Student: What surface of the target does the binder cover?

Tutor: The target is a SnoaL-like domain-containing protein from Betaproteobacteria, and the binder, a nanobody, covers its N-terminal tail, first helix and a neighbouring strand. Every structure and outcome here is predicted, not measured.

Student: I have the sequences, each numbered sequentially.

Target: MASSPDSTYARQIGTYLQALERGDVAAICALFAPDAQIHSPFLGWMAPAPFFEKVAAASGQSRITPIDICVSITGARRATGYFVYDWGLKDGSVVTFECVDVFEFDEAGLIERMKIVYDTHPVRDAVGDKYA

Starting binder: QVQLVESGGGLVQAGGSLRLSCAASRSDIIILYMGWYRQAPGKQRELVADISRAGRTDYADSVKGRFTIARDNAKNTAYLQMNSLKPEDTAVYYCNAIILPRFPSDLWGQGTQVTVSS

Predicted structure:
Amino acid sequence: MASSPDSTYARQIGTYLQALERGDVAAICALFAPDAQIHSPFLGWMAPAPFFEKVAAASGQSRITPIDICVSITGARRATGYFVYDWGLKDGSVVTFECVDVFEFDEAGLIERMKIVYDTHPVRDAVGDKYA
Amino acid sequence: QVQLVESGGGLVQAGGSLRLSCAASRSDIIILYMGWYRQAPGKQRELVADISRAGRTDYADSVKGRFTIARDNAKNTAYLQMNSLKPEDTAVYYCNAIILPRFPSDLWGQGTQVTVSS
Repeated sequence: MASSPDSTYARQIGTYLQALERGDVAAICALFAPDAQIHSPFLGWMAPAPFFEKVAAASGQSRITPIDICVSITGARRATGYFVYDWGLKDGSVVTFECVDVFEFDEAGLIERMKIVYDTHPVRDAVGDKYA
Repeated sequence: QVQLVESGGGLVQAGGSLRLSCAASRSDIIILYMGWYRQAPGKQRELVADISRAGRTDYADSVKGRFTIARDNAKNTAYLQMNSLKPEDTAVYYCNAIILPRFPSDLWGQGTQVTVSS
């Protein structure tokens, strides 16, 4: 089976960000391989469905502002999405952070590993408030 | 709205050449990738060639060495030079662009018939 072209990864990341903005857990999970794993700073490694169900359960309205997509110069099945995430919480507050998600893909173009990278400094006080 | 305007198809004898062009109707948008897919009757649409904004190219094995893709980023235009054409290259060729209005999104041209006679 031939490797997917880099344009496939750009297409997949675009679909991911759009589904994430609207909170569509099923559409998000459809992009992931069956054994995929997600790493986030607060939750560590998790499978996609439980991870995005937690996100959806805490979310109201969100907005995502894409900045860039970068592909691997080495030919690895890896790409990044760089974006601002205005995460709307159920209490109506908004937590804003700048994210870089690192995506690794299987030969079929499904996401097999995702690492979420963001600066936790702007988030710390607002996240505490959502449990009060 | 953004549209892709295609030109350059037609009927050609085997061994001949054609040059396809695809221009976005706006020059002020970011286009991540431009390229062509083709579809012959009864077959699935397949990638022929694409080119990234930085100039990185990909080609289907069946066209390597015969087809060359290029783009002019200032004009948001791509070109496919098709040399040494064979009857099996006969298909409708669809320009594709992955554009970035808010999210990477596909944009497709109307399709251009290429017919290679033996």

A colleague thinks the binder replacements Asp50Met and Pro104Val weaken binding. Do they?

Tutor: Yes, as predicted. In the binder's CDR2, Asp50 hydrogen-bonds to target Ser7; in CDR3, Pro104 rests against target Gly14 and Ile69. The candidate has no reliable pose, and neither replacement can be singled out.

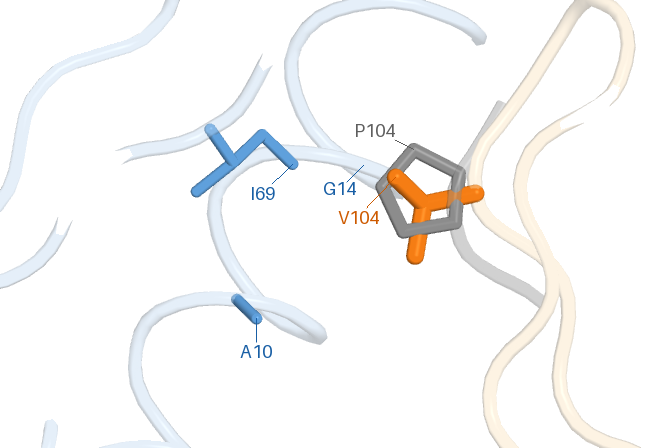
Pro104Val near target Ala10, Gly14 and Ile69, with the old side chain gray, the new orange and the target blue. The close-ups each come from a single predicted structure, whose polar contacts are dashed; a bond that most other predictions lack is treated as absent in the text.

Student: Does Pro104Glu hurt or help?

Tutor: It hurts predicted binding, leaving no dependable pose. Proline probably stiffens the loop and fits closely over target Gly14, where a flexible, charged side chain would be awkward.

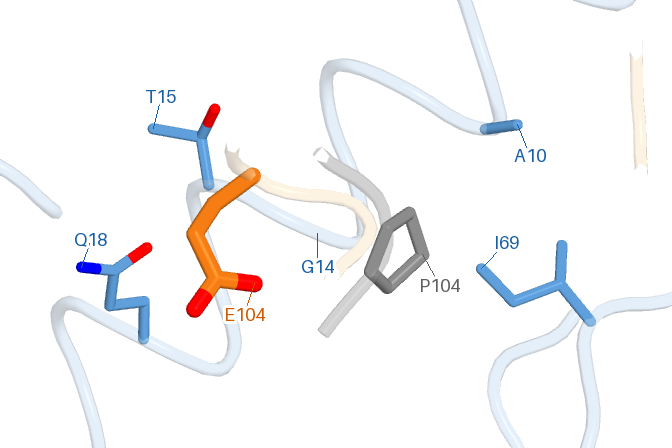
Pro104Glu, laid onto the earlier pose, near target Gly14, Gln18 and Ile69.

Student: Do Phe103Leu and Pro104Ser strengthen or weaken the complex?

Tutor: They weaken it in the model, and the pose becomes uncertain. Binder Phe103 spans target Leu17, Gln18, Glu21, Ile64 and Pro66. Leucine may cover less of that patch, but the proline is lost too.

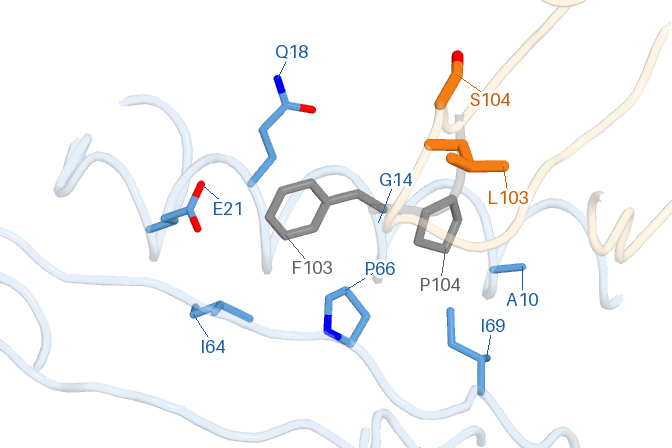
Phe103Leu and Pro104Ser, laid onto the earlier pose, near target Gly14, Gln18 and Pro66.

Student: Is Pro104Asp poorer than the running best?

Tutor: Yes, it is predicted to be, with no trustworthy pose. Shortening the acid is no remedy, which suggests this spot prefers a compact nonpolar ring.

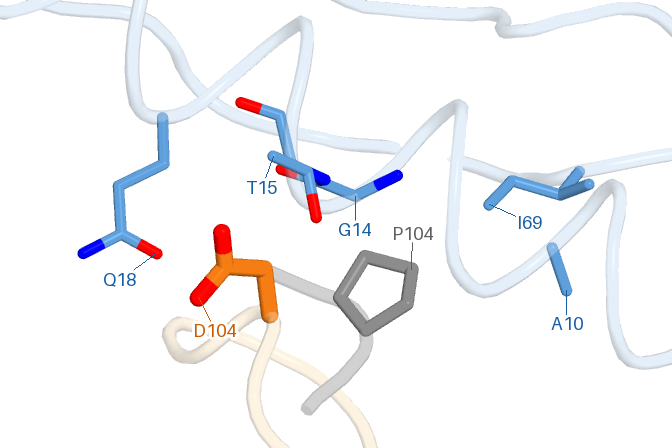
Pro104Asp, laid onto the earlier pose, near target Gly14, Gln18 and Ile69.

Student: Does Asp58Ala hurt or help?

Tutor: It helps predicted binding and becomes the running best. Asp58, in CDR2, only grazes target Pro5, whereas alanine sits against Ser4. Removing an unpaired charge near target Asp6 may let the tail settle closer.

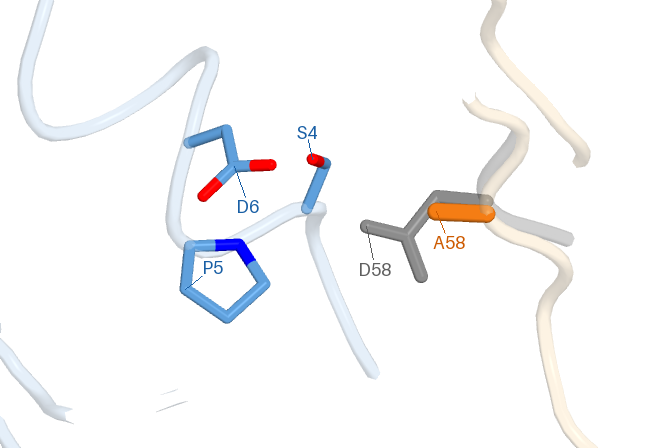
Asp58Ala near target Ser4, Pro5 and Asp6.

Student: Do Tyr33Phe and Pro104Val strengthen or weaken that complex?

Tutor: They weaken the modelled complex. In CDR1, phenylalanine keeps tyrosine's contacts with target Asp6 and Ser7 but loses Ala10. Valine keeps Gly14 but loses Ile69. Given the earlier candidates, I suspect the proline's loss.

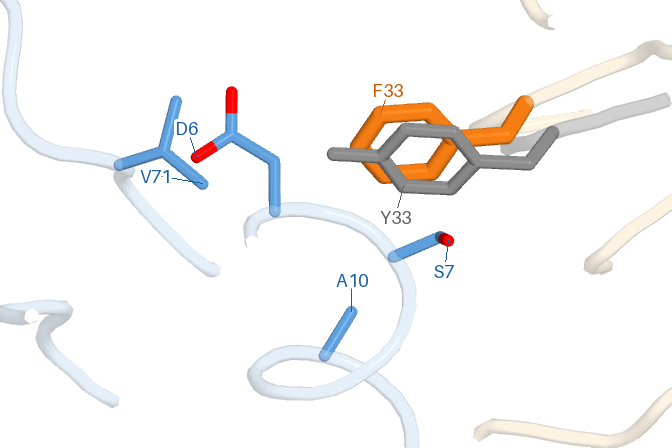
Tyr33Phe near target Asp6, Ser7 and Ala10.

Student: Is my colleague right to expect poorer binding from Asp50Asn with Phe103Tyr?

Tutor: The prediction agrees, and offers no convincing pose. Asparagine removes the charge facing target Ser7, while tyrosine adds a hydroxyl at a partly nonpolar patch. Either could be responsible.

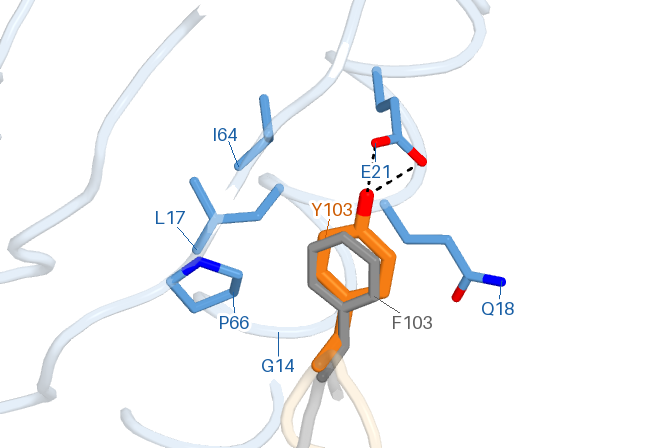
Phe103Tyr near target Leu17, Gln18, Glu21 and Pro66.

Student: Do Arg56His and Arg102Phe hurt or help?

Tutor: They hurt predicted binding badly, and the pose is unresolved. Binder Arg56 forms a salt bridge with target Asp6 and a hydrogen bond to Ser72's backbone. Binder Arg102 does likewise with Glu21 and Ile64's backbone. Losing both long, positive side chains probably frees both ends of the interface.

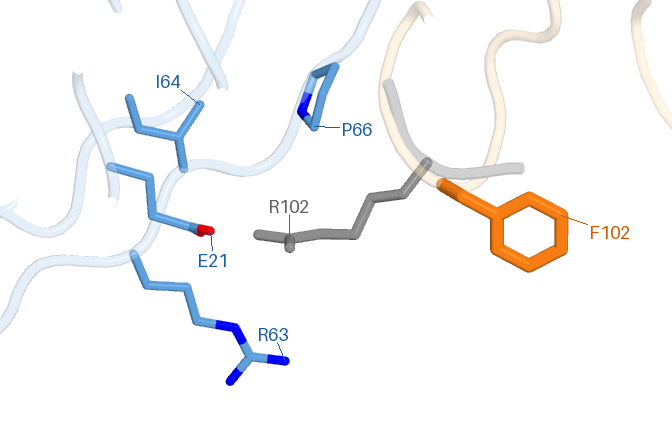
Arg102Phe near target Glu21, Arg63, Ile64 and Pro66.

Student: Do Tyr33Phe and Ile98Leu strengthen or weaken the complex?

Tutor: They strengthen it in the model, making a new running best. Phe33 again loses target Ala10, and Leu98, in CDR3, keeps Arg11 but gives up Ser7. Fewer contacts don't explain a gain; perhaps leucine fits better along the arginine's nonpolar stem.

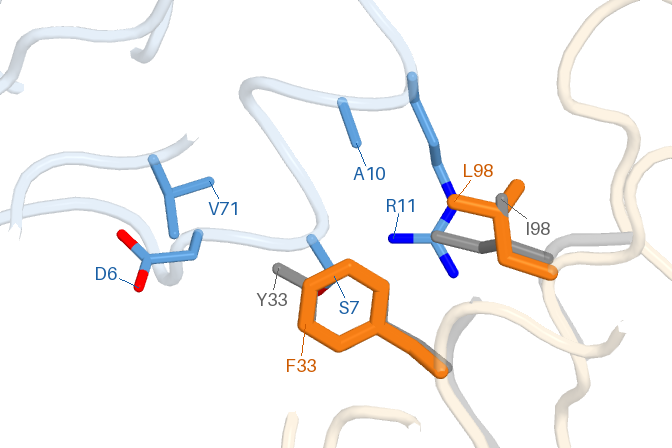
Tyr33Phe and Ile98Leu near target Asp6, Ser7, Ala10 and Arg11.

Student: Would Pro101Asp with Ser105Thr bind more poorly?

Tutor: No, predicted binding is stronger, and both are carried forward. Neither CDR3 position touches the target steadily, before or after. In the binder's framework, Tyr37 gains a hydrogen bond to target Ser3, and Leu47 shifts from Pro5 to Ser3 and Ser4. Any effect is presumably indirect, perhaps through loop shape.

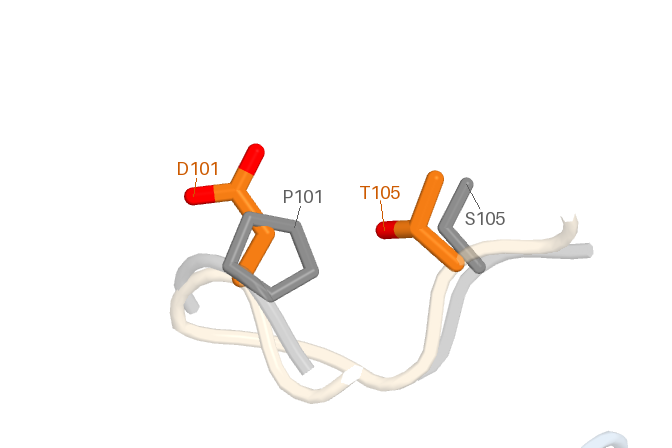
Pro101Asp and Ser105Thr, with no target residue close enough to draw.

Student: Does Asp50Pro hurt or help?

Tutor: It hurts greatly in the prediction, with no credible pose. Binder Asp50 now hydrogen-bonds to both target Ser4 and Ser7. Proline's ring cannot do that, and may distort the binder's strand.

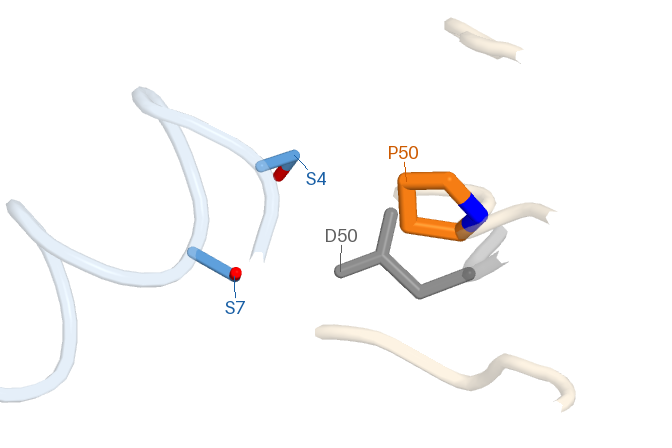
Asp50Pro near target Ser4 and Ser7.

Student: Does Asp50Pro with Phe103His strengthen or weaken the complex?

Tutor: It weakens the modelled complex greatly, again without a settled pose. Histidine is more polar than the phenylalanine lying on target Leu17, Gln18 and Pro66, but Asp50Pro alone could account for this outcome.

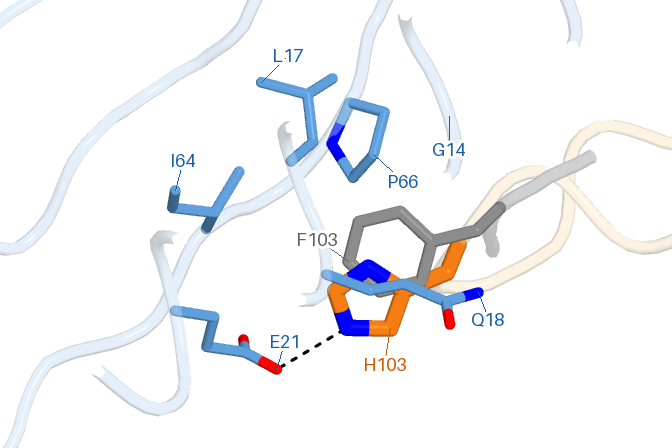
Phe103His near target Leu17, Gln18 and Pro66.

Student: Is the reversal Phe33Tyr poorer than the running best?

Tutor: No, predicted binding is comparable, and Phe33 stays. Either ring lies against target Asp6 and Ser7, which hints that Ile98Leu supplied the earlier gain. Binder Tyr37 loses Ser3 and Leu47 returns to Pro5 at no clear cost, so those tail contacts seem dispensable.

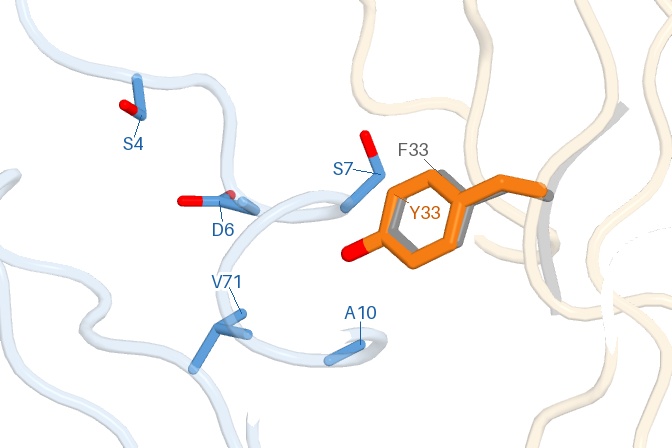
Phe33Tyr near target Asp6, Ser7 and Ala10.

Student: Does Asp50Ser hurt or help?

Tutor: It hurts predicted binding severely. Serine keeps the hydrogen bond to target Ser4 but loses Ser7. Binder Tyr37 also lets go of Ser3, while Ala58 regains Ser4. Aspartate's branched, charged end probably bridges the target serines as a short hydroxyl cannot.

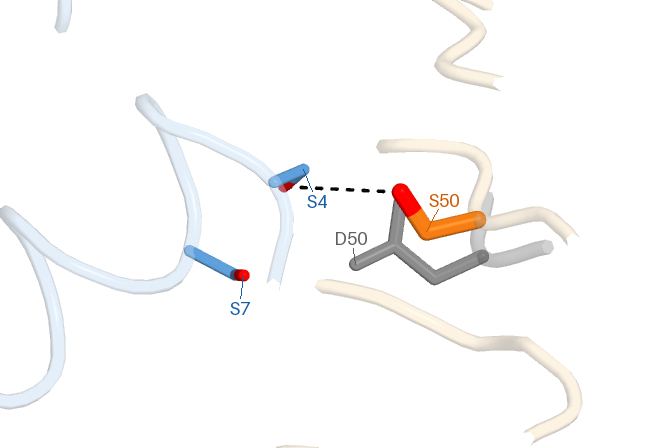
Asp50Ser near target Ser4 and Ser7.

Student: Do Phe33Trp and Asp50Tyr strengthen or weaken the complex?

Tutor: They weaken it sharply in the model, leaving the pose undetermined. Both add bulk around target Ser7, so crowding is plausible, though losing the aspartate may be enough.

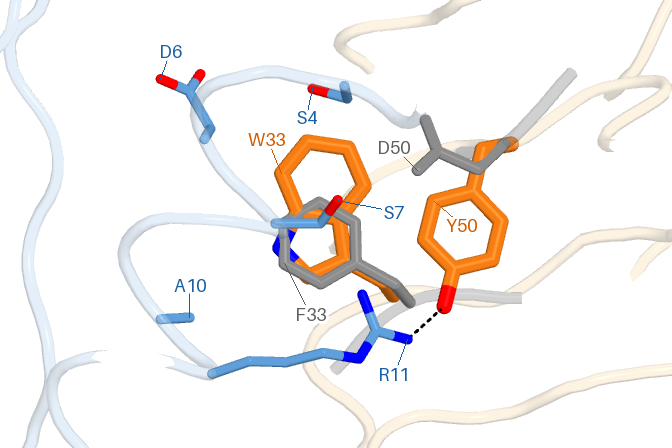
Phe33Trp and Asp50Tyr near target Ser4, Asp6 and Ser7.

Student: My colleague expects Arg102Lys with Asp106Thr to bind more poorly. Is that so?

Tutor: Yes, by prediction. Lysine keeps the salt bridge to target Glu21, meets Pro66 and avoids the like charge of Arg63, but loses the hydrogen bond to Ile64's backbone. In CDR3, threonine trades aspartate's salt bridge with target Arg11 for a hydrogen bond. Binder Leu98 gains Ala10 and Phe103 gains Glu21, while the Ser3 contacts disappear. Either replacement could explain the decline.

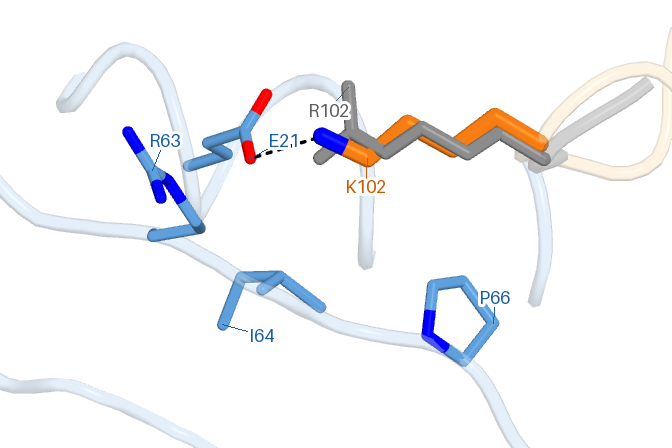
Arg102Lys near target Glu21, Arg63, Ile64 and Pro66.

Student: Which design is best overall?

Tutor: The one carrying Tyr33Phe, Asp58Ala, Ile98Leu, Pro101Asp and Ser105Thr. It is predicted to bind far better than the start, with moderate confidence in its interface.

Final binder: QVQLVESGGGLVQAGGSLRLSCAASRSDIIILFMGWYRQAPGKQRELVADISRAGRTAYADSVKGRFTIARDNAKNTAYLQMNSLKPEDTAVYYCNALILDRFPTDLWGQGTQVTVSS

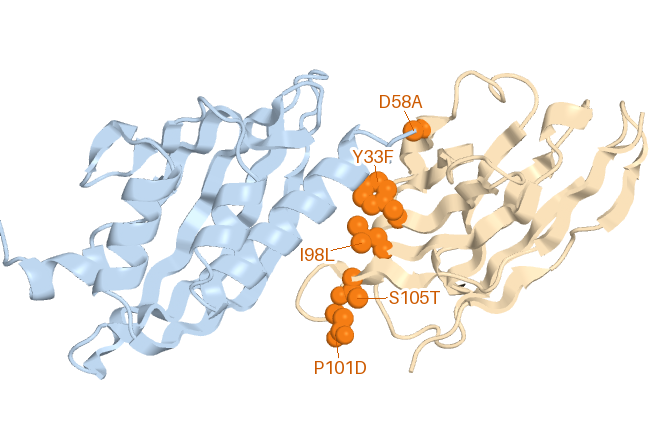
The final complex, with the target pale blue, the binder pale orange and the changed side chains as orange spheres.

Student: What does this target want from a binder?

Tutor: The predictions most clearly favor aspartate at binder position 50, bridging target Ser4 and Ser7, and proline at 104, against Gly14 and Ile69. They also favor alanine over aspartate at 58 and accept phenylalanine or tyrosine at 33.

On evidence from paired replacements, they favor binder Arg56 facing target Asp6, Arg102 reaching Glu21 and Ile64's backbone, Phe103 covering Leu17, Gln18 and Pro66, and Leu98 and Asp106 against Arg11. Asp101 and Thr105 help as a pair, without steady contact.

They argue against shortening Asp50 or making it proline, putting an acid at 104, and removing both of those binder arginines.